Student: The target is a bacterial DUF1801 domain-containing protein.

Target sequence: MQTNPKVDEFMDELEHPLKEELQVVRRIILEANPKMTEDIKWGGPTFSYGKNMATLTVRTKKFVHLFFQEGASIKDNSGLLDGDAEHVRVARFHSMEEVEEKKDDLVAVVEEFVRMQEAE

Starting minibinder sequence: QNSEEDRYIKETMKKVKNEGELIARFGKLLKESGVSEEERQMLIEMVVTVYRDSSLEDAVQKAKELIRNAQ

Folding the sequences together gives this model.
């Protein structure tokens, strides 16, 4: 797994009560598919394959807040992706325990997103 | 970098008291910054999720950040 130095610098400077959890979620996403890339967009680490998939919205301090720009279009049998908006969905992780509990669900969402981009 | 634009953003967002004003004022600033309608809808939804999941103050700060990055 190779990280983007721009995101590394952002995370190094970040003050967040769940910083370790943010880094683990970041790692899970990047390791789920080696072609997944990251950059800083919309004020946070943003993960992409062809299109932008999700952004860590770091202003939310109570949990890891992972925002999926077109999350409504991603098939998710687990309930990880929450919300009723037309386009966007969110995933929330309140602790390291919850990150580990939801890890396989997050990997499945990343794999479905990649499958969708490759089908296009 | 443009202190007049920053002042304008701050003044426009200063009186946001609820979700409706957040959407209206943020949407106005996005349109004035030339953000496409499709991207405006997505960014408004992003800011609304911050409001609902955190606070109005966090949502307002996120909105200002997004406007500054759009310029």
């Amino acid at each position: 797994m190779q990280t983007n130095p721009k995101v590394d610098e952002f995370m190094d400077e970040l003050e967040h009560p769940l910083k370790e959890e943010l880094q683990v979620v970041r790692r899970i996403i990047l390791e789920a598919n080696p072609k997944m890339t990251e950059d800083i967009k919309w004020g946070g680490p943003t993960f992409s394959y062809g299109k932008n998939m999700a952004t860590l919205t770091v202003r939310t301090k109570k949990f890891v807040h992972l925002f999926f720009q077109e999350g409504a279009s991603i098939k998710d049998n687990s309930g990880l992706l929450d919300g009723d908006a037309e386009h966007v969905r969110v995933a929330r992780f309140h602790s390291m325990e919850e990150v580990e509990e939801k890890k396989d669900d997050l990997v499945a969402v990343v794999e479905e997103f990649v499958r969708m981009q490759e089908a296009e | 970098q443009n202190s007049e634009e920053d002042r304008y953003i701050k003044e426009t967002m200063k009186k946001v008291k609820n979700e409706g004003e957040l959407i209206a004022r943020f949407g106005k600033l996005l349109k004035e910054s030339g953000v496409s309608e499709e991207e405006r809808q997505m960014l408004i939804e992003m800011v609304v999720t911050v409001y609902r999941d955190s606070s109005l103050e966090d949502a307002v700060q996120k909105a200002k950040e997004l406007i500054r990055n759009a310029q």

Every structure and binding outcome here is a computed prediction, and none is measured in an assay.

Where does the binder replacement R40->H fall in the predictions: stronger binder, weaker binder, or no change?

Tutor: Stronger binder, as predicted, so this candidate becomes the current lead. Neither arginine nor histidine at this spot in helix 3 keeps a steady contact with the target, so the contacts leave the gain unexplained.

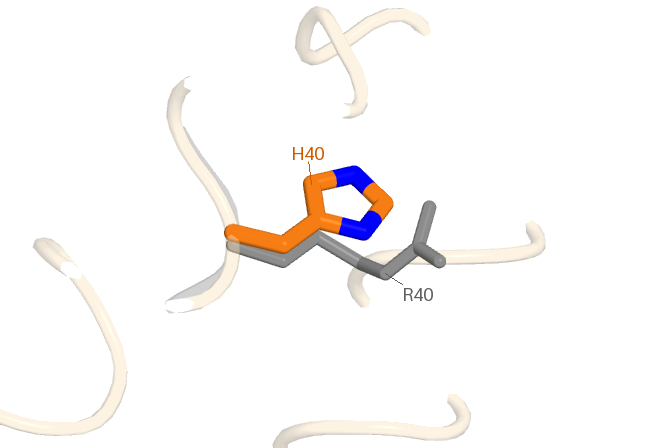
R40->H, with no target residue near enough to draw; close-ups show the old side chain in gray, the new in orange and target residues in blue. Throughout, dashed lines are the polar contacts of just the one model drawn; a bond that most other predictions lack is treated as absent in the text.

Student: Should I expect L43->F/S54->N to leave binding intact, or change it?

Tutor: Expect a large change for the worse. F43 rests against target W42 as leucine did, and N54 hydrogen-bonds to target T60, which serine only grazed. However, binder M42 and M46 lose contact with target F67 and W42, respectively. That shift may outweigh the new bond, though neither replacement can be singled out.

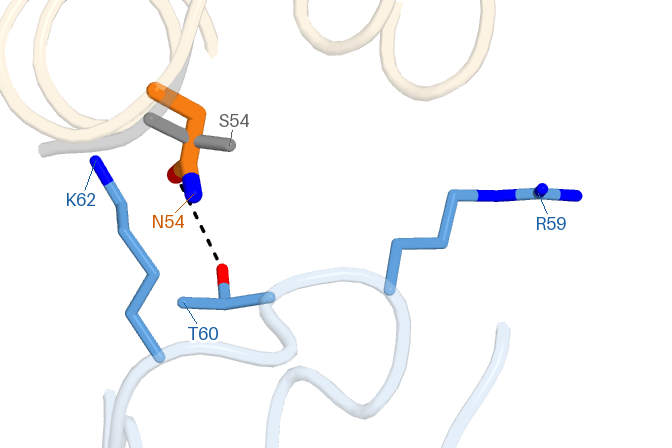
S54->N beside target R59, T60 and K62.

Student: Is L43->W bad news for predicted binding?

Tutor: Neither good nor bad, so the lead stays. Tryptophan lies against target W42 just as leucine does. There seems to be room for a large ring, but no reward for it.

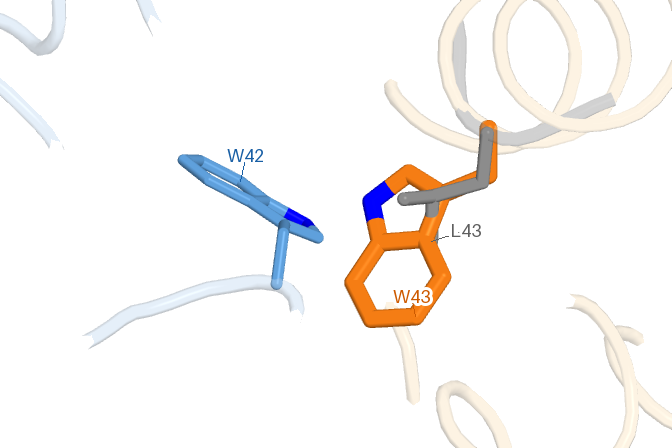
L43->W beside target W42.

Student: In what direction, if any, would D53->E move predicted binding?

Tutor: Sharply downward. In helix 3, D53 touches target F63, hydrogen-bonds to H65 and forms a salt bridge with R92. Glutamate keeps F63 and the bridge but loses H65, while binder T49 leaves target V90. The charge is unchanged, so the extra carbon probably spoils a close fit.

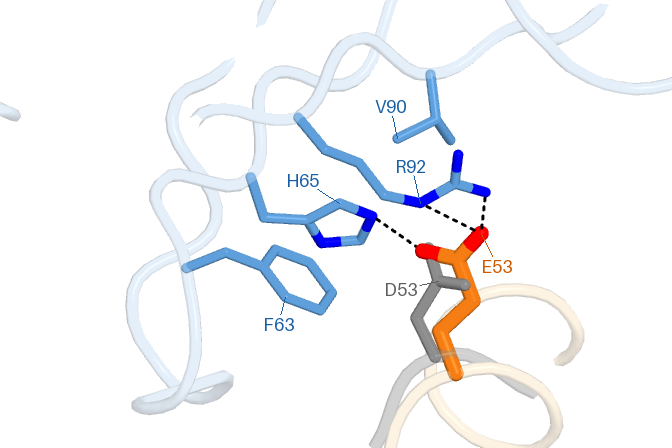
D53->E among target F63, H65, V90 and R92.

Student: Would the N69->D variant be expected to lose its grip?

Tutor: No, its predicted grip tightens, and it becomes the current lead. In helix 4, asparagine only brushes target G43. Aspartate settles against target K41 and W42 and hydrogen-bonds to the backbone of W42 and G43. A carboxylate accepts hydrogen bonds well, and the nearby lysine may favor its charge.

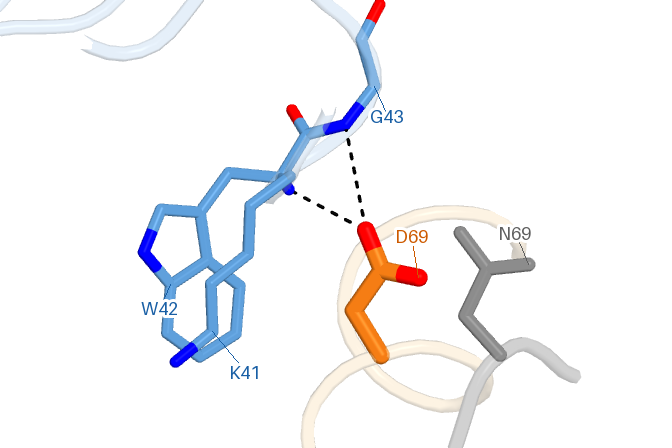
N69->D beside target K41, W42 and G43.

Student: Which bin suits E45->R/M46->Q/Q61->N: stronger, weaker, or unchanged?

Tutor: A much weaker predicted binder, with no reliable bound arrangement. In the lead, E45 hydrogen-bonds to the backbone of target E86, H87 and V88, M46 touches target F67, and Q61 touches target R59. Arginine cannot accept those bonds, and glutamine is a more polar partner for an aromatic ring, but the three effects cannot be separated.

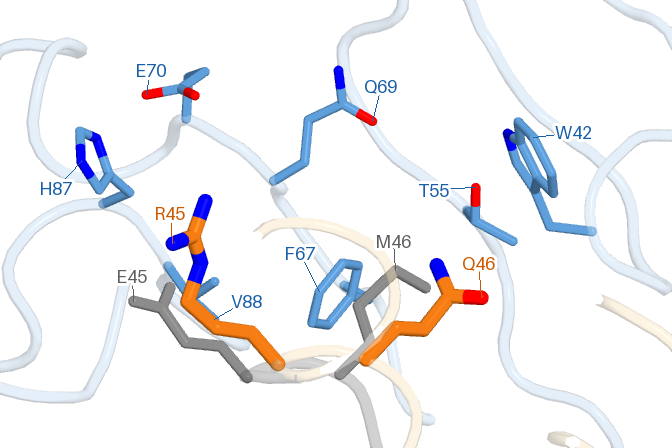
E45->R/M46->Q, with target residues including W42, F67, H87 and V88.

Student: Should I expect binding to stay as it is with Q41->R/T49->E/D53->S?

Tutor: No, it is predicted to worsen. Binder Q41 leans on target H87, which arginine hardly reaches. S53 largely withdraws from target F63, H65 and R92, while E49 takes over the bonds to H65 and R92. Moving the acid there may be a poor trade, since it puts a charge against the target's nonpolar F67 and V90.

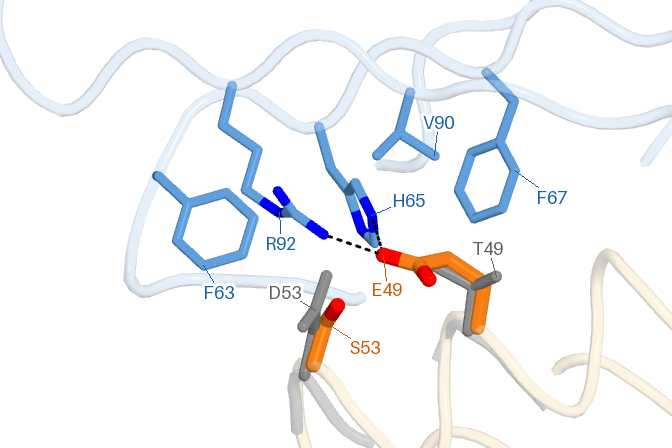
T49->E/D53->S among target F63, H65, F67, V90 and R92.

Student: Do the predictions hold bad news for E45->D/D53->E/E65->R?

Tutor: Yes, very bad, and the binder's placement becomes uncertain. D53->E is already costly alone. In addition, D45 may be too short to reach the target backbone that E45 binds, and R65 replaces a salt bridge to target R59 with a like charge.

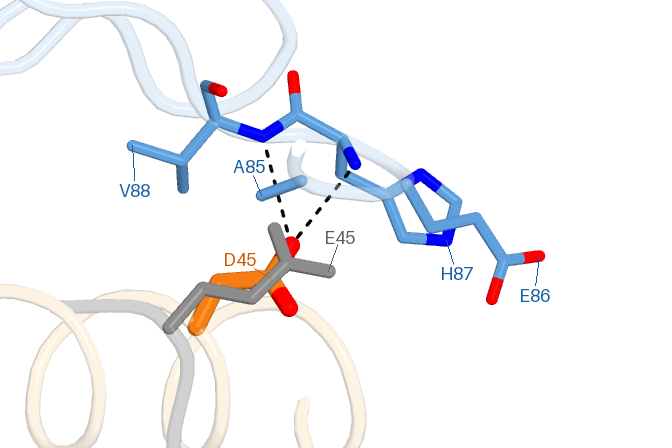
E45->D, with target A85, E86, H87 and V88.

Student: Which way, if any, does V50->Q/E65->D move modelled binding?

Tutor: Downward. Q50 gives up valine's nonpolar contact with target F67 for a hydrogen bond to target T60. D65 keeps the salt bridge to target R59 and adds contact with W42. That makes position 50 the likelier culprit, though this pair cannot settle it.

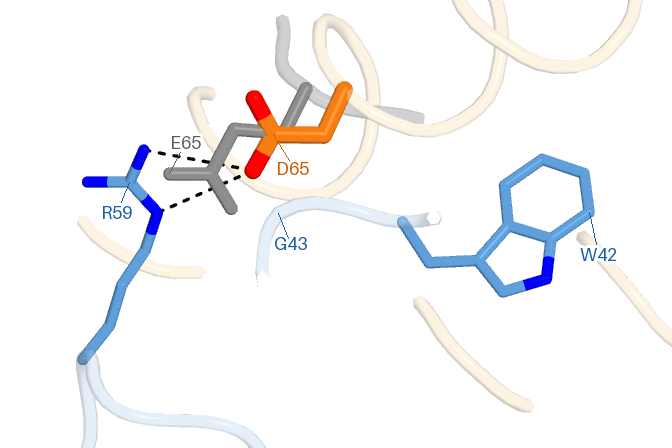
E65->D beside target W42, G43 and R59.

Student: Would L43->Y/L66->Y loosen the predicted grip?

Tutor: No, it stays about the same, and the leucines remain. Both tyrosines still contact target W42, and Y43 adds a hydrogen bond to it. Binder D69 meanwhile loses target K41 and G43, so gains and losses may cancel.

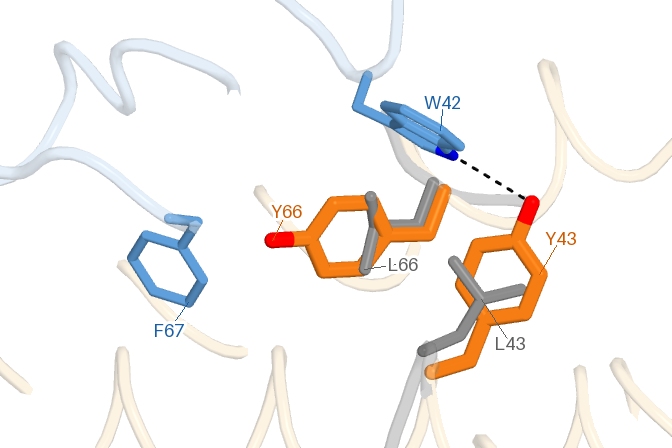
L43->Y/L66->Y, with target W42 and F67.

Student: How would you sort M42->L/A70->I: stronger, weaker, or no change?

Tutor: Far weaker, by prediction. Leucine keeps methionine's contacts with target Q69 and H87, but I70 loses alanine's contact with target W42. Binder K62, E65 and D69 each lose a contact too. The bulkier isoleucine may displace helix 4, although the leucine could also contribute.

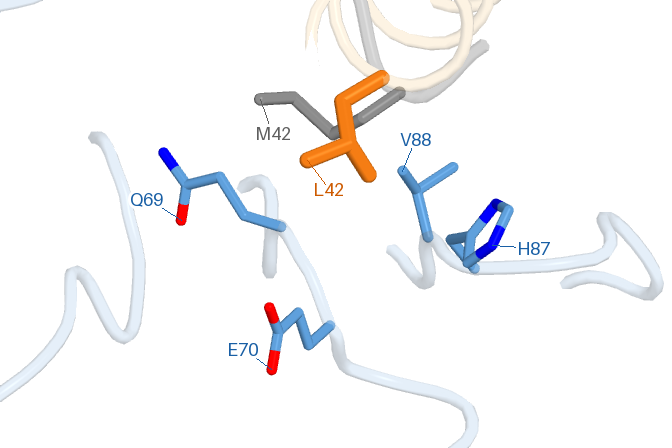
M42->L among target Q69, E70, H87 and V88.

Student: Should I expect V50->Q alone to leave binding intact?

Tutor: No, expect it to become much worse. Glutamine again leaves target F67, this time for T57, and the salt bridge from binder E65 to target R59 disappears. A compact nonpolar residue seems to suit this position. The milder loss alongside E65->D hints that aspartate cushions the damage.

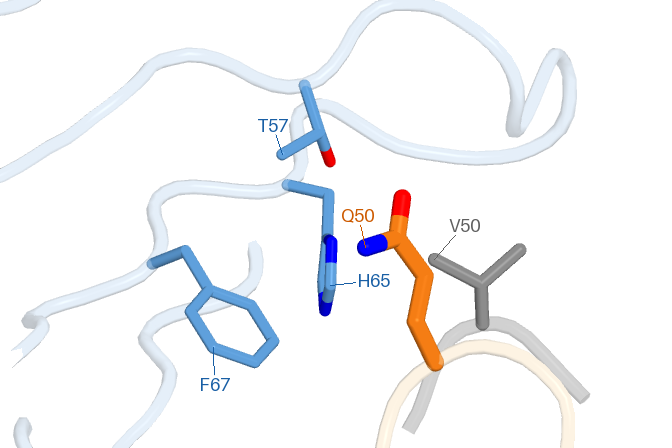
V50->Q among target T57, H65 and F67.

Student: And is D69->S bad news for computed binding?

Tutor: Yes, it is predicted to weaken. Serine keeps the contact and backbone bond with target W42 but loses K41 and the bond to G43. In this lead, a small neutral side chain seems to hold that edge less well.

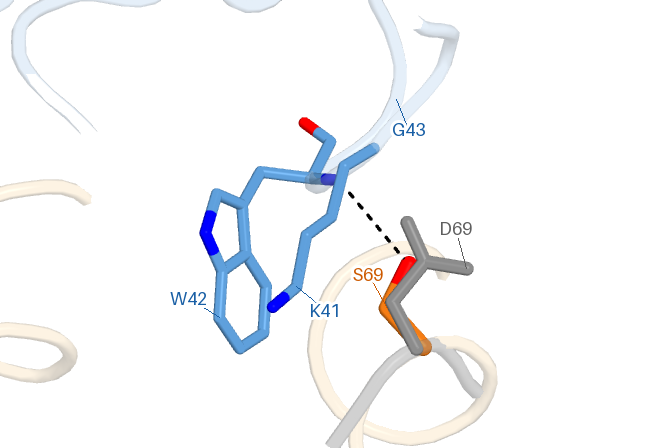
D69->S, with target K41, W42 and G43.

Student: Does Q61->E/E65->D move predicted binding up, down, or nowhere?

Tutor: Upward, making this candidate the current lead. Both helix 4 positions keep their contacts with target R59, including the salt bridge from 65, and binder K62 now touches it too. More negative charge near that arginine plausibly helps, though the credit belongs to the pair. The gain comes despite binder D69 losing its bond to target G43.

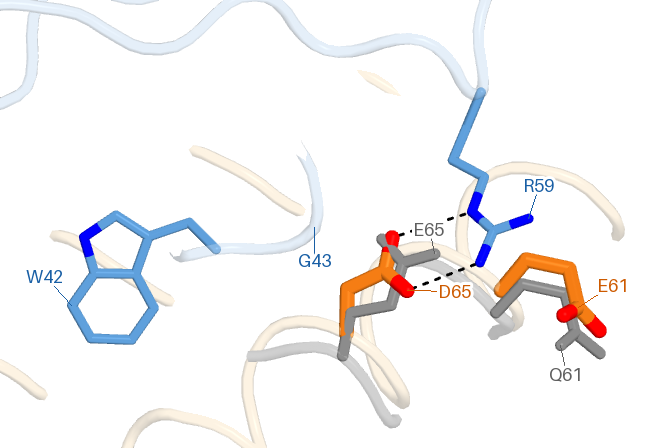
Q61->E/E65->D, with target W42, G43 and R59.

Student: Would the modelled grip slip with M13->L/E39->L/T49->I?

Tutor: No, it is predicted to tighten, and this becomes the current lead. Where threonine touches only target F67, I49 also reaches V88 and V90, a good nonpolar match. Position 13, in helix 1, has no lasting target contact either way, and 39 only skims target W42 before and after. Binder D69 also regains its bond to target G43. I49 offers the clearest explanation, but it is not tested alone.

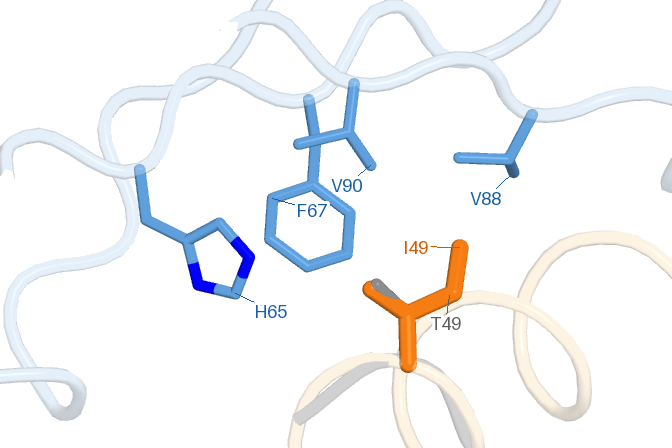
T49->I among target H65, F67, V88 and V90.

Student: On this lead, which bin does D69->S go in: stronger, weaker, or unchanged?

Tutor: About unchanged in the prediction, so D69 stays. Serine again lacks the bond to target G43, but now keeps K41 as well as W42. The value of aspartate here apparently depends on the rest of the binder.

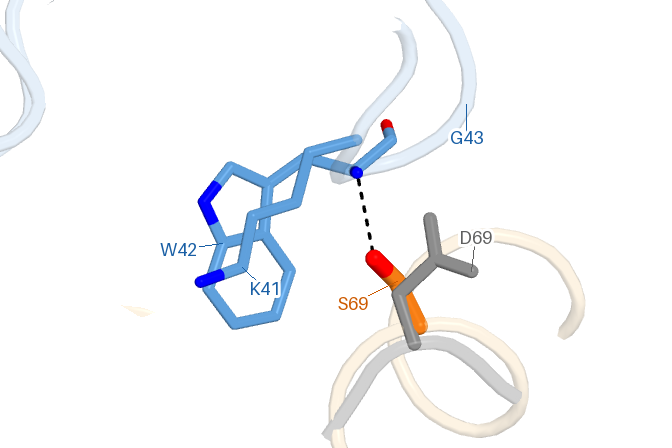
D69->S in the current lead, with target K41, W42 and G43.

Student: Should I expect E61->D to preserve binding, or change it?

Tutor: Expect it to stay about the same, so E61 remains. Either acid lies against target R59, suggesting that exact length matters little here.

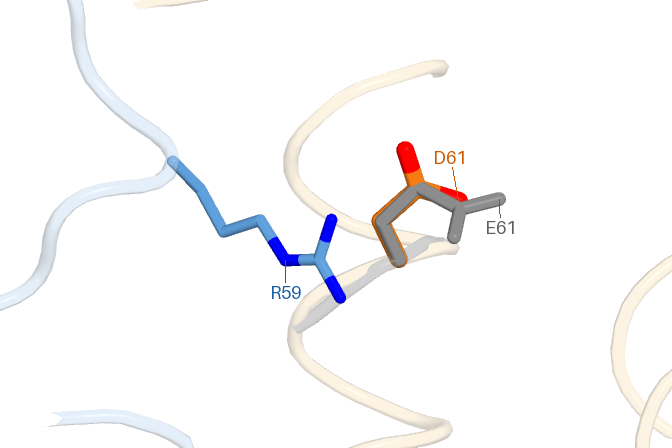
E61->D beside target R59.

Student: Which design comes out best, and what does this target want?

Tutor: The current lead, carrying M13->L/E39->L/R40->H/T49->I/Q61->E/E65->D/N69->D. It is predicted to bind far better than the starting design, with a confidently modelled interface.

Final sequence: QNSEEDRYIKETLKKVKNEGELIARFGKLLKESGVSEELHQMLIEMVVIVYRDSSLEDAVEKAKDLIRDAQ

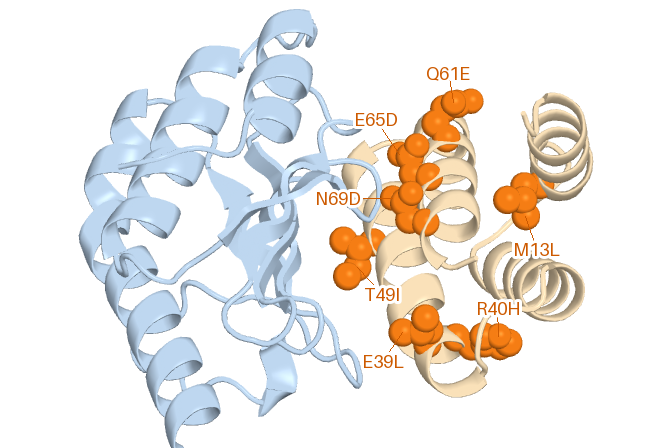
The final complex, with the target pale blue, the binder pale orange and side chains that differ from the start as orange spheres.

Tutor: On binder helix 3, the predictions favor nonpolar M46, I49 and V50 against the target's F67, with I49 extending to V88 and V90. Acids flank that patch: E45 bonds to the target backbone from E86 to V88, and the short D53 meets both H65 and R92.

On helix 4, they favor acids at 61 and 65 near target R59, and aspartate at 69 along the W42 and G43 backbone, although serine can suffice there in the final design. Target W42 accepts leucines at binder 43 and 66, and aromatics bring no predicted gain.

The clearest things to avoid are lengthening D53 and putting glutamine at 50. Changing E45, placing arginine at 65 or enlarging A70 also looks risky, though that evidence comes only from combined replacements. A new hydrogen bond is no guarantee of better predicted binding, especially when nonpolar contact is lost along the way.